# Shaping a nanobody against a DUF192 protein

Our target is a DUF192 domain-containing protein from Alphaproteobacteria, possibly a single domain of a longer chain. The site we are looking at combines a short helix, the loop that follows it, and nearby strands and loops. Our binder is a nanobody of 117 residues.

Here is the target: MPYVPLYVSSGNQRHRFDVQVADTPARQAIGLMFRRELAPSRGMLFDFSPGRVVRMWMKNTLVPLDMVFTDRGGHILWIEDMAEPGSLVPRGPSVPVFAVLELVGGTCSRLGIRVGDKLSHDLFKLAPVHPEASVREN

And here is the starting binder: QVQLQESGGGLVEAGGSLRLSCLGSGLFSSLYAMGWFRQAPGKEREFVASIIEVFEDINYADSVKGRFTISRDNAKNTVYLQMSSLKPEDTAVYYCAGYRAGEDDVWGQGTQVTVSS

Folding the sequences together gives this model.
């Protein structure tokens, strides 16, 4: 599964990550399960286009993660900081999100990534709007 | 439904090799990620290796990297763990596990591996 570039713009800085994209129900359900290591510059972008309320968890996840929830423009709506490995607590905002970016836990704090910052990736460039039911993802 | 059964455990001398098998029955193709875990007496169950079909990724615990190889044969509904350069600290019950979307994890009953010095 190839990694593709994704950028987070925060203040005057632009941070590059290389991400795998979870764009099918099966990939979204697995997410980063059973990954022994995740390099600080790597992550996973979950494609929930055209948008829905999403619950994320840490089932079978071996490393701590930051979870970054965005709208359809790639603007950060909510950050779950340092989600605990193995936690079954559902995480996420009560509003529809277009995508979730998962990074090594502590990355957002270390780089100063905040709510309101913007992700840049082809996913955000123009997607049809389509209502969706709630789904629990990893 | 899916059931998993491990086999291939036994007694082996340090430095030796052993191949564990995890045979699946039912909807084996529904398992999008599979792995091996182990539990030594008096210790917590620990991750050994995983094969993540939907991302084509394979992962190992640091303690087994370079010595163990996980593989999956969908035609035989089987996941393997090839173990080499075995050490006494590899002694444990080895469990196979599988994950599918929207369902509880599937676990086998375990197979004992004993590595003698």

Numbering runs sequentially along each chain, without an antibody scheme. Every structure I describe, and every gain, loss or tie, is a computational estimate rather than a measurement.

## 1. Ile52 to Trp

With Ile52 to Trp in the binder's CDR2, the predicted association with the target seems to deteriorate. Isoleucine rests against the target's Phe34, whereas the variant has no reliable pose. I suspect the indole is too bulky for this spot.

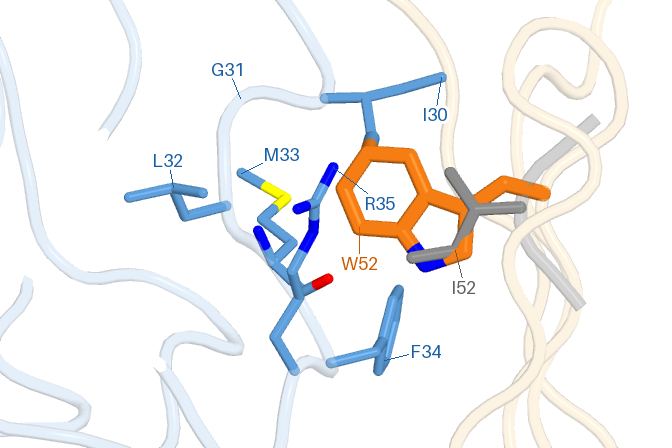
Ile52 to Trp near target Ile30, Met33, Phe34 and Arg35, with the old side chain gray, the new one orange and the target's residues blue. Throughout, dashed lines are the polar contacts of just the one model drawn; the description keeps to bonds found in a majority of the models.

## 2. Asp105 to Lys

Carrying Asp105 to Lys in CDR3, the binder is predicted to bind less well than the starting design. The aspartate forms a salt bridge with target Lys59 and a hydrogen bond with target Asn60. The variant cannot be placed confidently, plausibly because attraction to that lysine becomes repulsion.

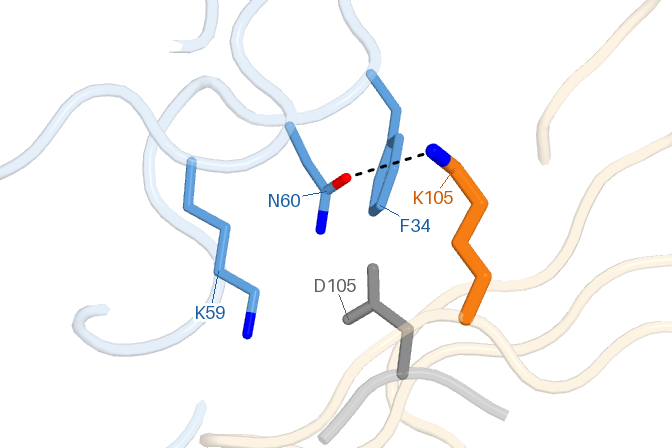
Asp105 to Lys, with target Phe34, Lys59 and Asn60.

## 3. Val54 to Trp

The model suggests that Val54 to Trp in CDR2 leaves affinity lower than before. Valine lies against Arg27 and Ile30 of the target's helix, and its backbone hydrogen-bonds to Arg27. Tryptophan yields no dependable pose, perhaps because it pushes the loop away.

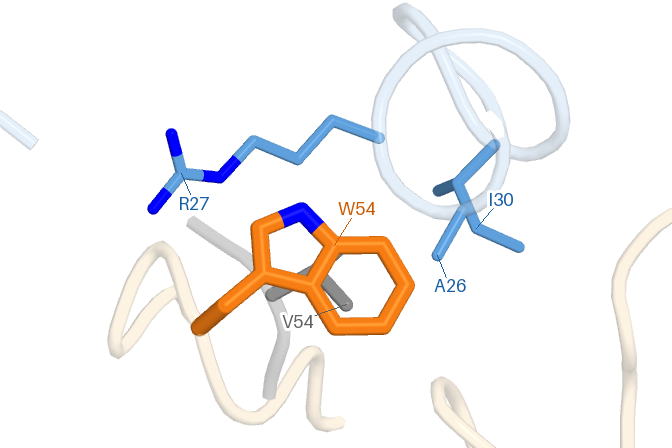
Val54 to Trp, with target Ala26, Arg27 and Ile30.

## 4. Ala33 to Glu

I'd call Ala33 to Glu in CDR1 a predicted loser for binding. Alanine's methyl group touches target Ile30 and Phe34. The variant's placement is uncertain, but burying a larger, charged group against those greasy side chains is probably costly.

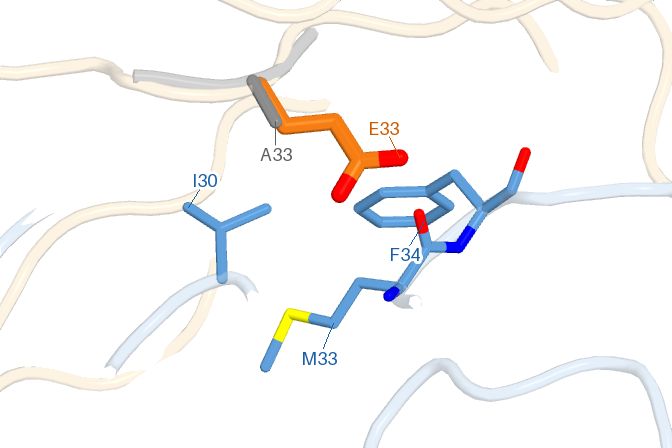
Ala33 to Glu, overlaid on the earlier design's pose, with target Ile30, Met33 and Phe34.

## 5. Asp105 to Gly

Applied to this binder, Asp105 to Gly is predicted to be detrimental. No convincing pose emerges. Glycine adds no opposing charge, so simply losing the side chain's bonds to target Lys59 and Asn60 may be enough, though added flexibility could contribute.

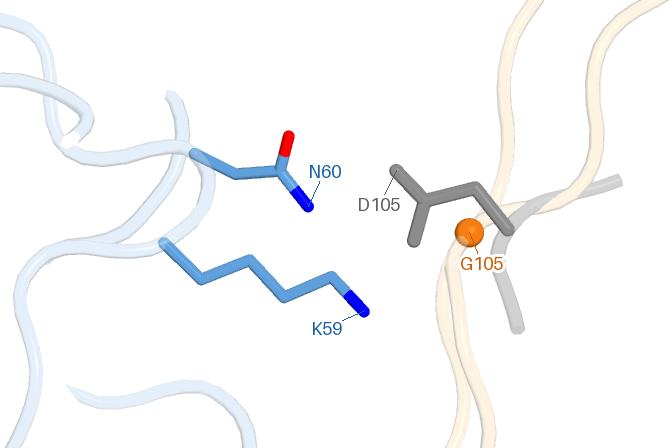
Asp105 to Gly, with target Lys59 and Asn60.

## 6. Asp104 to Gln

With Asp104 to Gln in CDR3, the modelled association seems to hold. This aspartate only grazes target Lys59, and glutamine makes no lasting contact, so there is apparently little to lose. We stay with the starting design.

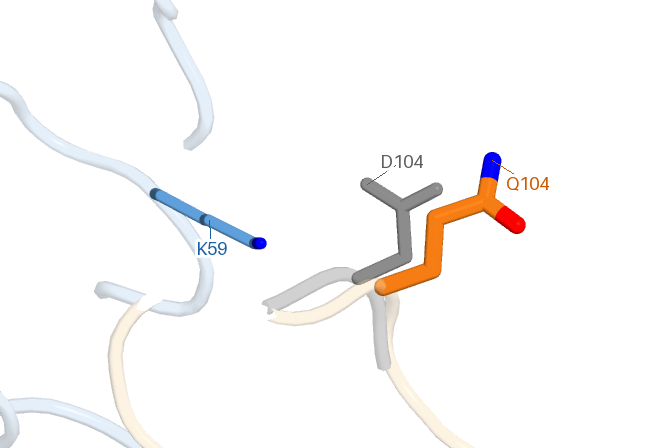
Asp104 to Gln, with target Lys59.

## 7. Tyr99 to Leu

Carrying Tyr99 to Leu in CDR3, the binder is greatly improved in predicted binding. Tyrosine touches target Ala29, Ile30, Met33 and Lys59, while leucine settles against Ile30, Met33 and Phe34. The binder's Ala97 also reaches Phe34, although its Ala33 and Ile52 lose that contact and its Phe55 leaves target Ile30.

My reading is that a branched aliphatic side chain fits this hydrophobic patch better than a flat ring. This becomes the best design so far.

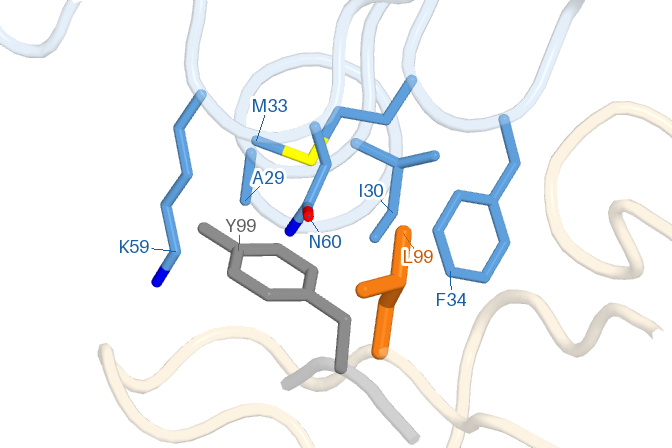
Tyr99 to Leu, with target Ala29, Ile30, Met33, Phe34, Lys59 and Asn60.

## 8. Phe55 to Met

The model suggests that Phe55 to Met in CDR2 leaves affinity far lower than in the Leu99 design. Phenylalanine nestles among target Met1, Gln20, Ala22, Arg27, Gly31 and Met44, with a backbone-to-backbone hydrogen bond to Met1. Methionine gives no trustworthy pose. It is hydrophobic too, but presumably cannot fill the space as a rigid ring does.

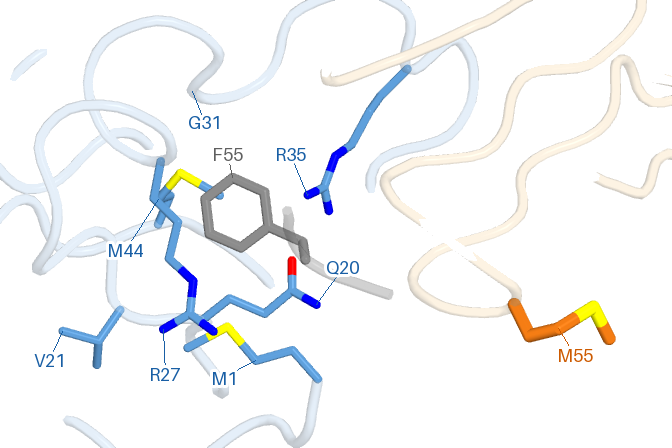
Phe55 to Met, overlaid on the earlier design's pose, with target Met1, Gln20, Arg27, Gly31 and Met44.

## 9. Asp57 to Asn

I'd call Asp57 to Asn in CDR2 a heavy loser for predicted binding. Aspartate forms a salt bridge with target Arg35, and the variant cannot be positioned reliably. Since asparagine is nearly the same shape, the missing negative charge is the likely cause.

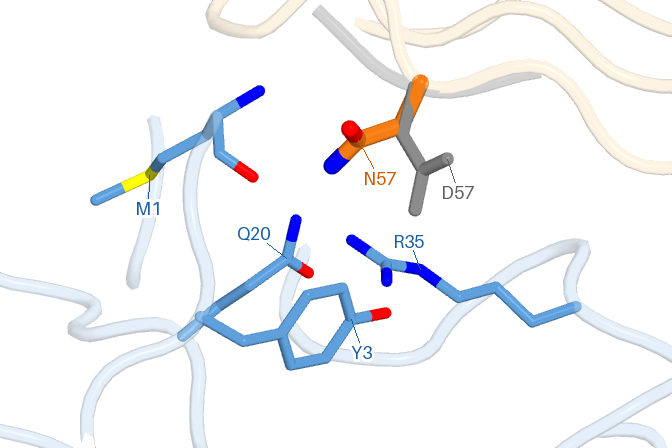
Asp57 to Asn, overlaid on the earlier design's pose, with target Met1, Tyr3, Gln20 and Arg35.

## 10. Gly102 to Tyr

Applied to this binder, Gly102 to Tyr in CDR3 is predicted to be beneficial. Glycine has no persistent contact, whereas tyrosine hydrogen-bonds to the backbone of target Pro25 and leans on target Ala29. This new hold on the helix seems to outweigh the binder's Ala33 slipping off target Ile30. We carry Tyr102 forward with Leu99.

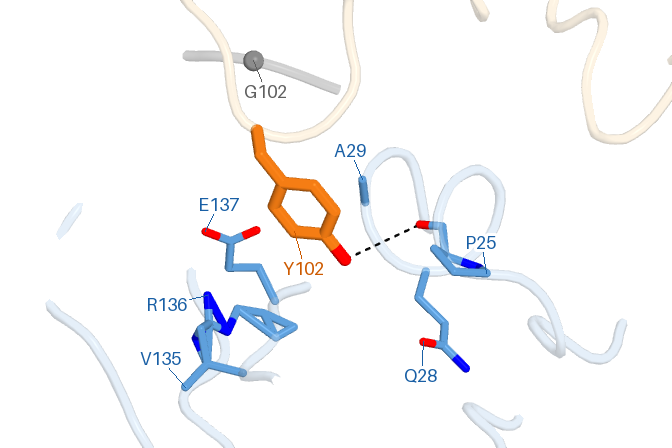
Gly102 to Tyr, with target Pro25, Gln28 and Ala29.

## 11. Phe55 to Val

With Phe55 to Val, the predicted association seems to deteriorate sharply. The ring spans target Met1, Ala22, Arg27, Gly31 and Met44, and with valine the pose is no longer credible. Taken with the methionine variant, this suggests that the position needs the ring's size and shape.

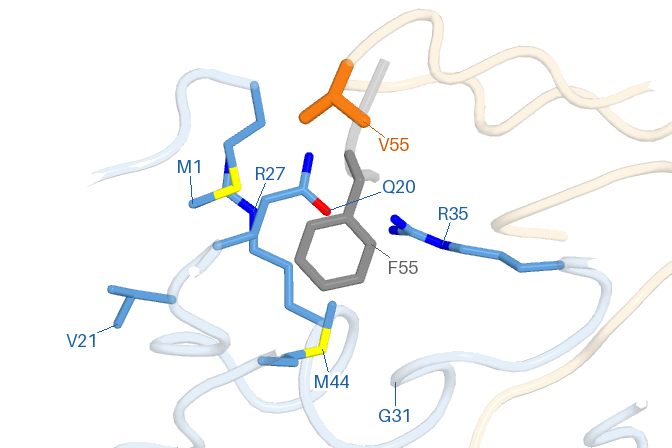
Phe55 to Val, overlaid on the earlier design's pose, with target Met1, Gln20, Arg27, Gly31 and Met44.

## 12. Asp57 to Glu

Carrying Asp57 to Glu, the binder improves in predicted binding on the best design so far. By now the aspartate has a hydrogen bond to target Gln20 as well as its salt bridge to target Arg35. Glutamate keeps the hydrogen bond but lies against Arg35 without the bridge. Meanwhile, the binder's Ile52 meets target Phe34 and Arg35, and its Phe55 regains target Ile30.

So that particular bridge is dispensable. Perhaps negative charge near the arginine still helps, while the longer side chain lets CDR2 seat better. We keep Glu57.

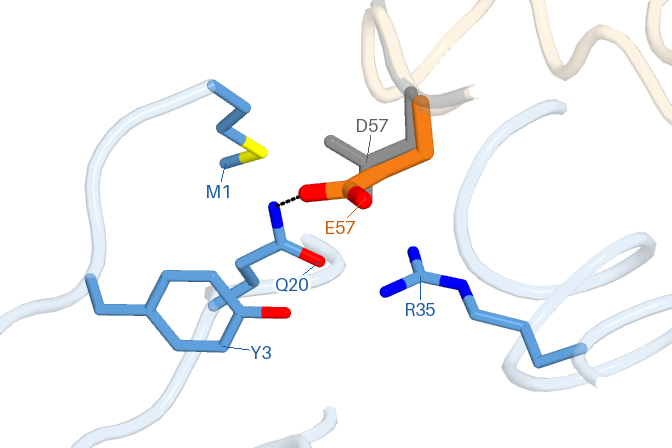
Asp57 to Glu, with target Met1, Tyr3, Gln20 and Arg35.

## 13. Leu99 to Phe

The model suggests that Leu99 to Phe leaves affinity much lower than before. Leucine now touches target Ile30, Met33, Phe34 and Asn60, and phenylalanine keeps only Phe34 and Asn60. The binder's Ile52 and Ala97 lose their target contacts, although its Ala33 and Phe47 gain some. With tyrosine also trailing leucine, I infer that rings fit poorly here.

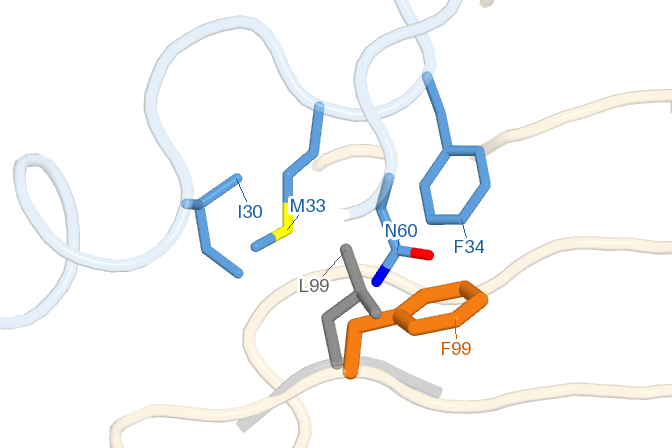
Leu99 to Phe, with target Ile30, Met33, Phe34 and Asn60.

## 14. Ser50 to Val

I'd call Ser50 to Val in CDR2 a loser for modelled binding. Serine sits against target Phe34 and hydrogen-bonds to its backbone, while valine hardly reaches it. The binder's Phe37, Phe47 and Asn59 also shed contacts, and new ones from its Ala33, Arg100 and Ala101 apparently fail to compensate. Even beside an aromatic ring, a small hydroxyl can evidently be the better fit.

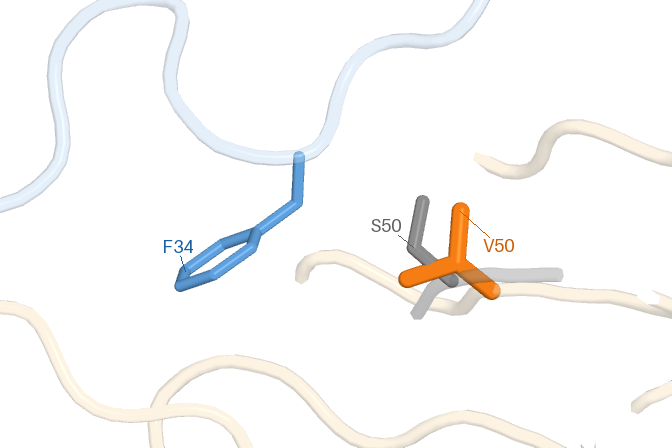
Ser50 to Val, with target Phe34.

## 15. Asp105 to Leu

Applied to this binder, Asp105 to Leu is predicted to be detrimental. Leucine trades the salt bridge to target Lys59 and the hydrogen bond to target Asn60 for packing against Phe34 and Asn60. The binder's Asp104 takes over the bridge, but its Tyr102 leaves target Pro25 and its Phe55 leaves target Ile30. As with lysine and glycine, the aspartate's polar anchoring seems hard to replace.

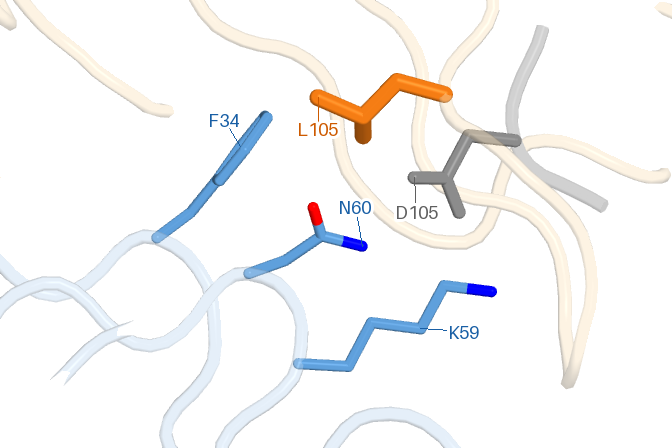
Asp105 to Leu, with target Phe34, Lys59 and Asn60.

## 16. Asn59 to Gln

With Asn59 to Gln in the binder's CDR2, the computed association seems to hold. Both amides rest on target Arg35 and hydrogen-bond to the backbone of target Arg36. Glutamine also bonds to the backbone of target Glu37, without evident benefit, so asparagine stays.

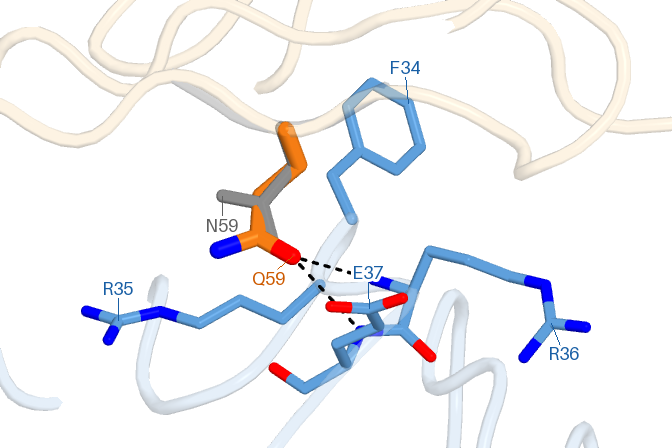
Asn59 to Gln, with target Phe34, Arg35, Arg36 and Glu37.

## 17. Asn59 to Val

Carrying Asn59 to Val, the binder is impaired in predicted binding relative to the best design so far. Valine touches target Arg35 and Arg36, but its side chain cannot hydrogen-bond to their backbone. Since glutamine is tolerated, the amide probably matters more than the exact length.

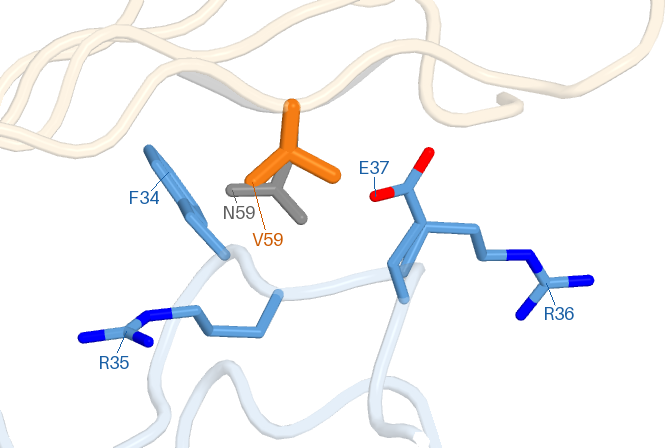
Asn59 to Val, with target Phe34, Arg35, Arg36 and Glu37.

## What this target wants

The best design overall carries Tyr99 to Leu, Gly102 to Tyr and Asp57 to Glu. It is predicted to bind far better than the start, with a confidently modelled interface.

Here is its sequence: QVQLQESGGGLVEAGGSLRLSCLGSGLFSSLYAMGWFRQAPGKEREFVASIIEVFEEINYADSVKGRFTISRDNAKNTVYLQMSSLKPEDTAVYYCAGLRAYEDDVWGQGTQVTVSS

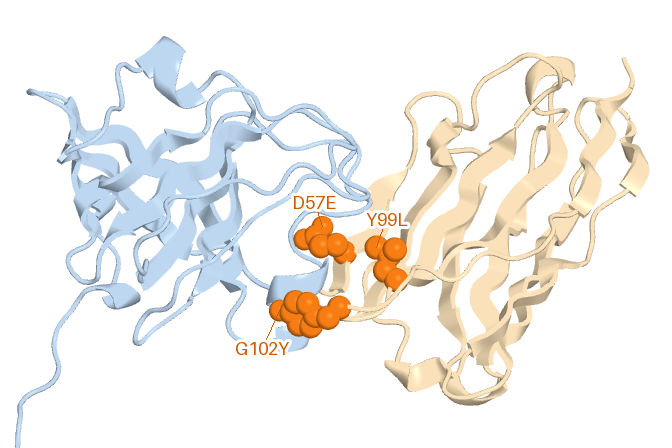
The final complex, with the target pale blue, the binder pale orange and the side chains that differ from the start as orange spheres.

The predictions favor a closely fitted hydrophobic core. On the binder, that means leucine at 99 against target Ile30, Met33 and Phe34, phenylalanine at 55 between target Met1, Arg27 and Met44, and modest aliphatic side chains at 52 and 54.

Around that core, they favor specific polar partners on the binder: Ser50 and an amide at 59 for the target's loop backbone, Tyr102 for the backbone of target Pro25, Glu57 beside target Gln20 and Arg35, and Asp105 for target Lys59 and Asn60. Binder position 104 appears more forgiving.

They argue against tryptophan at binder positions 52 and 54, glutamate at 33, a ring at 99 and the loss of the ring at 55. They also disfavor removing the acid at 57 or 105, or trading the hydrogen-bonding side chains at 50, 59 and 105 for hydrophobic ones.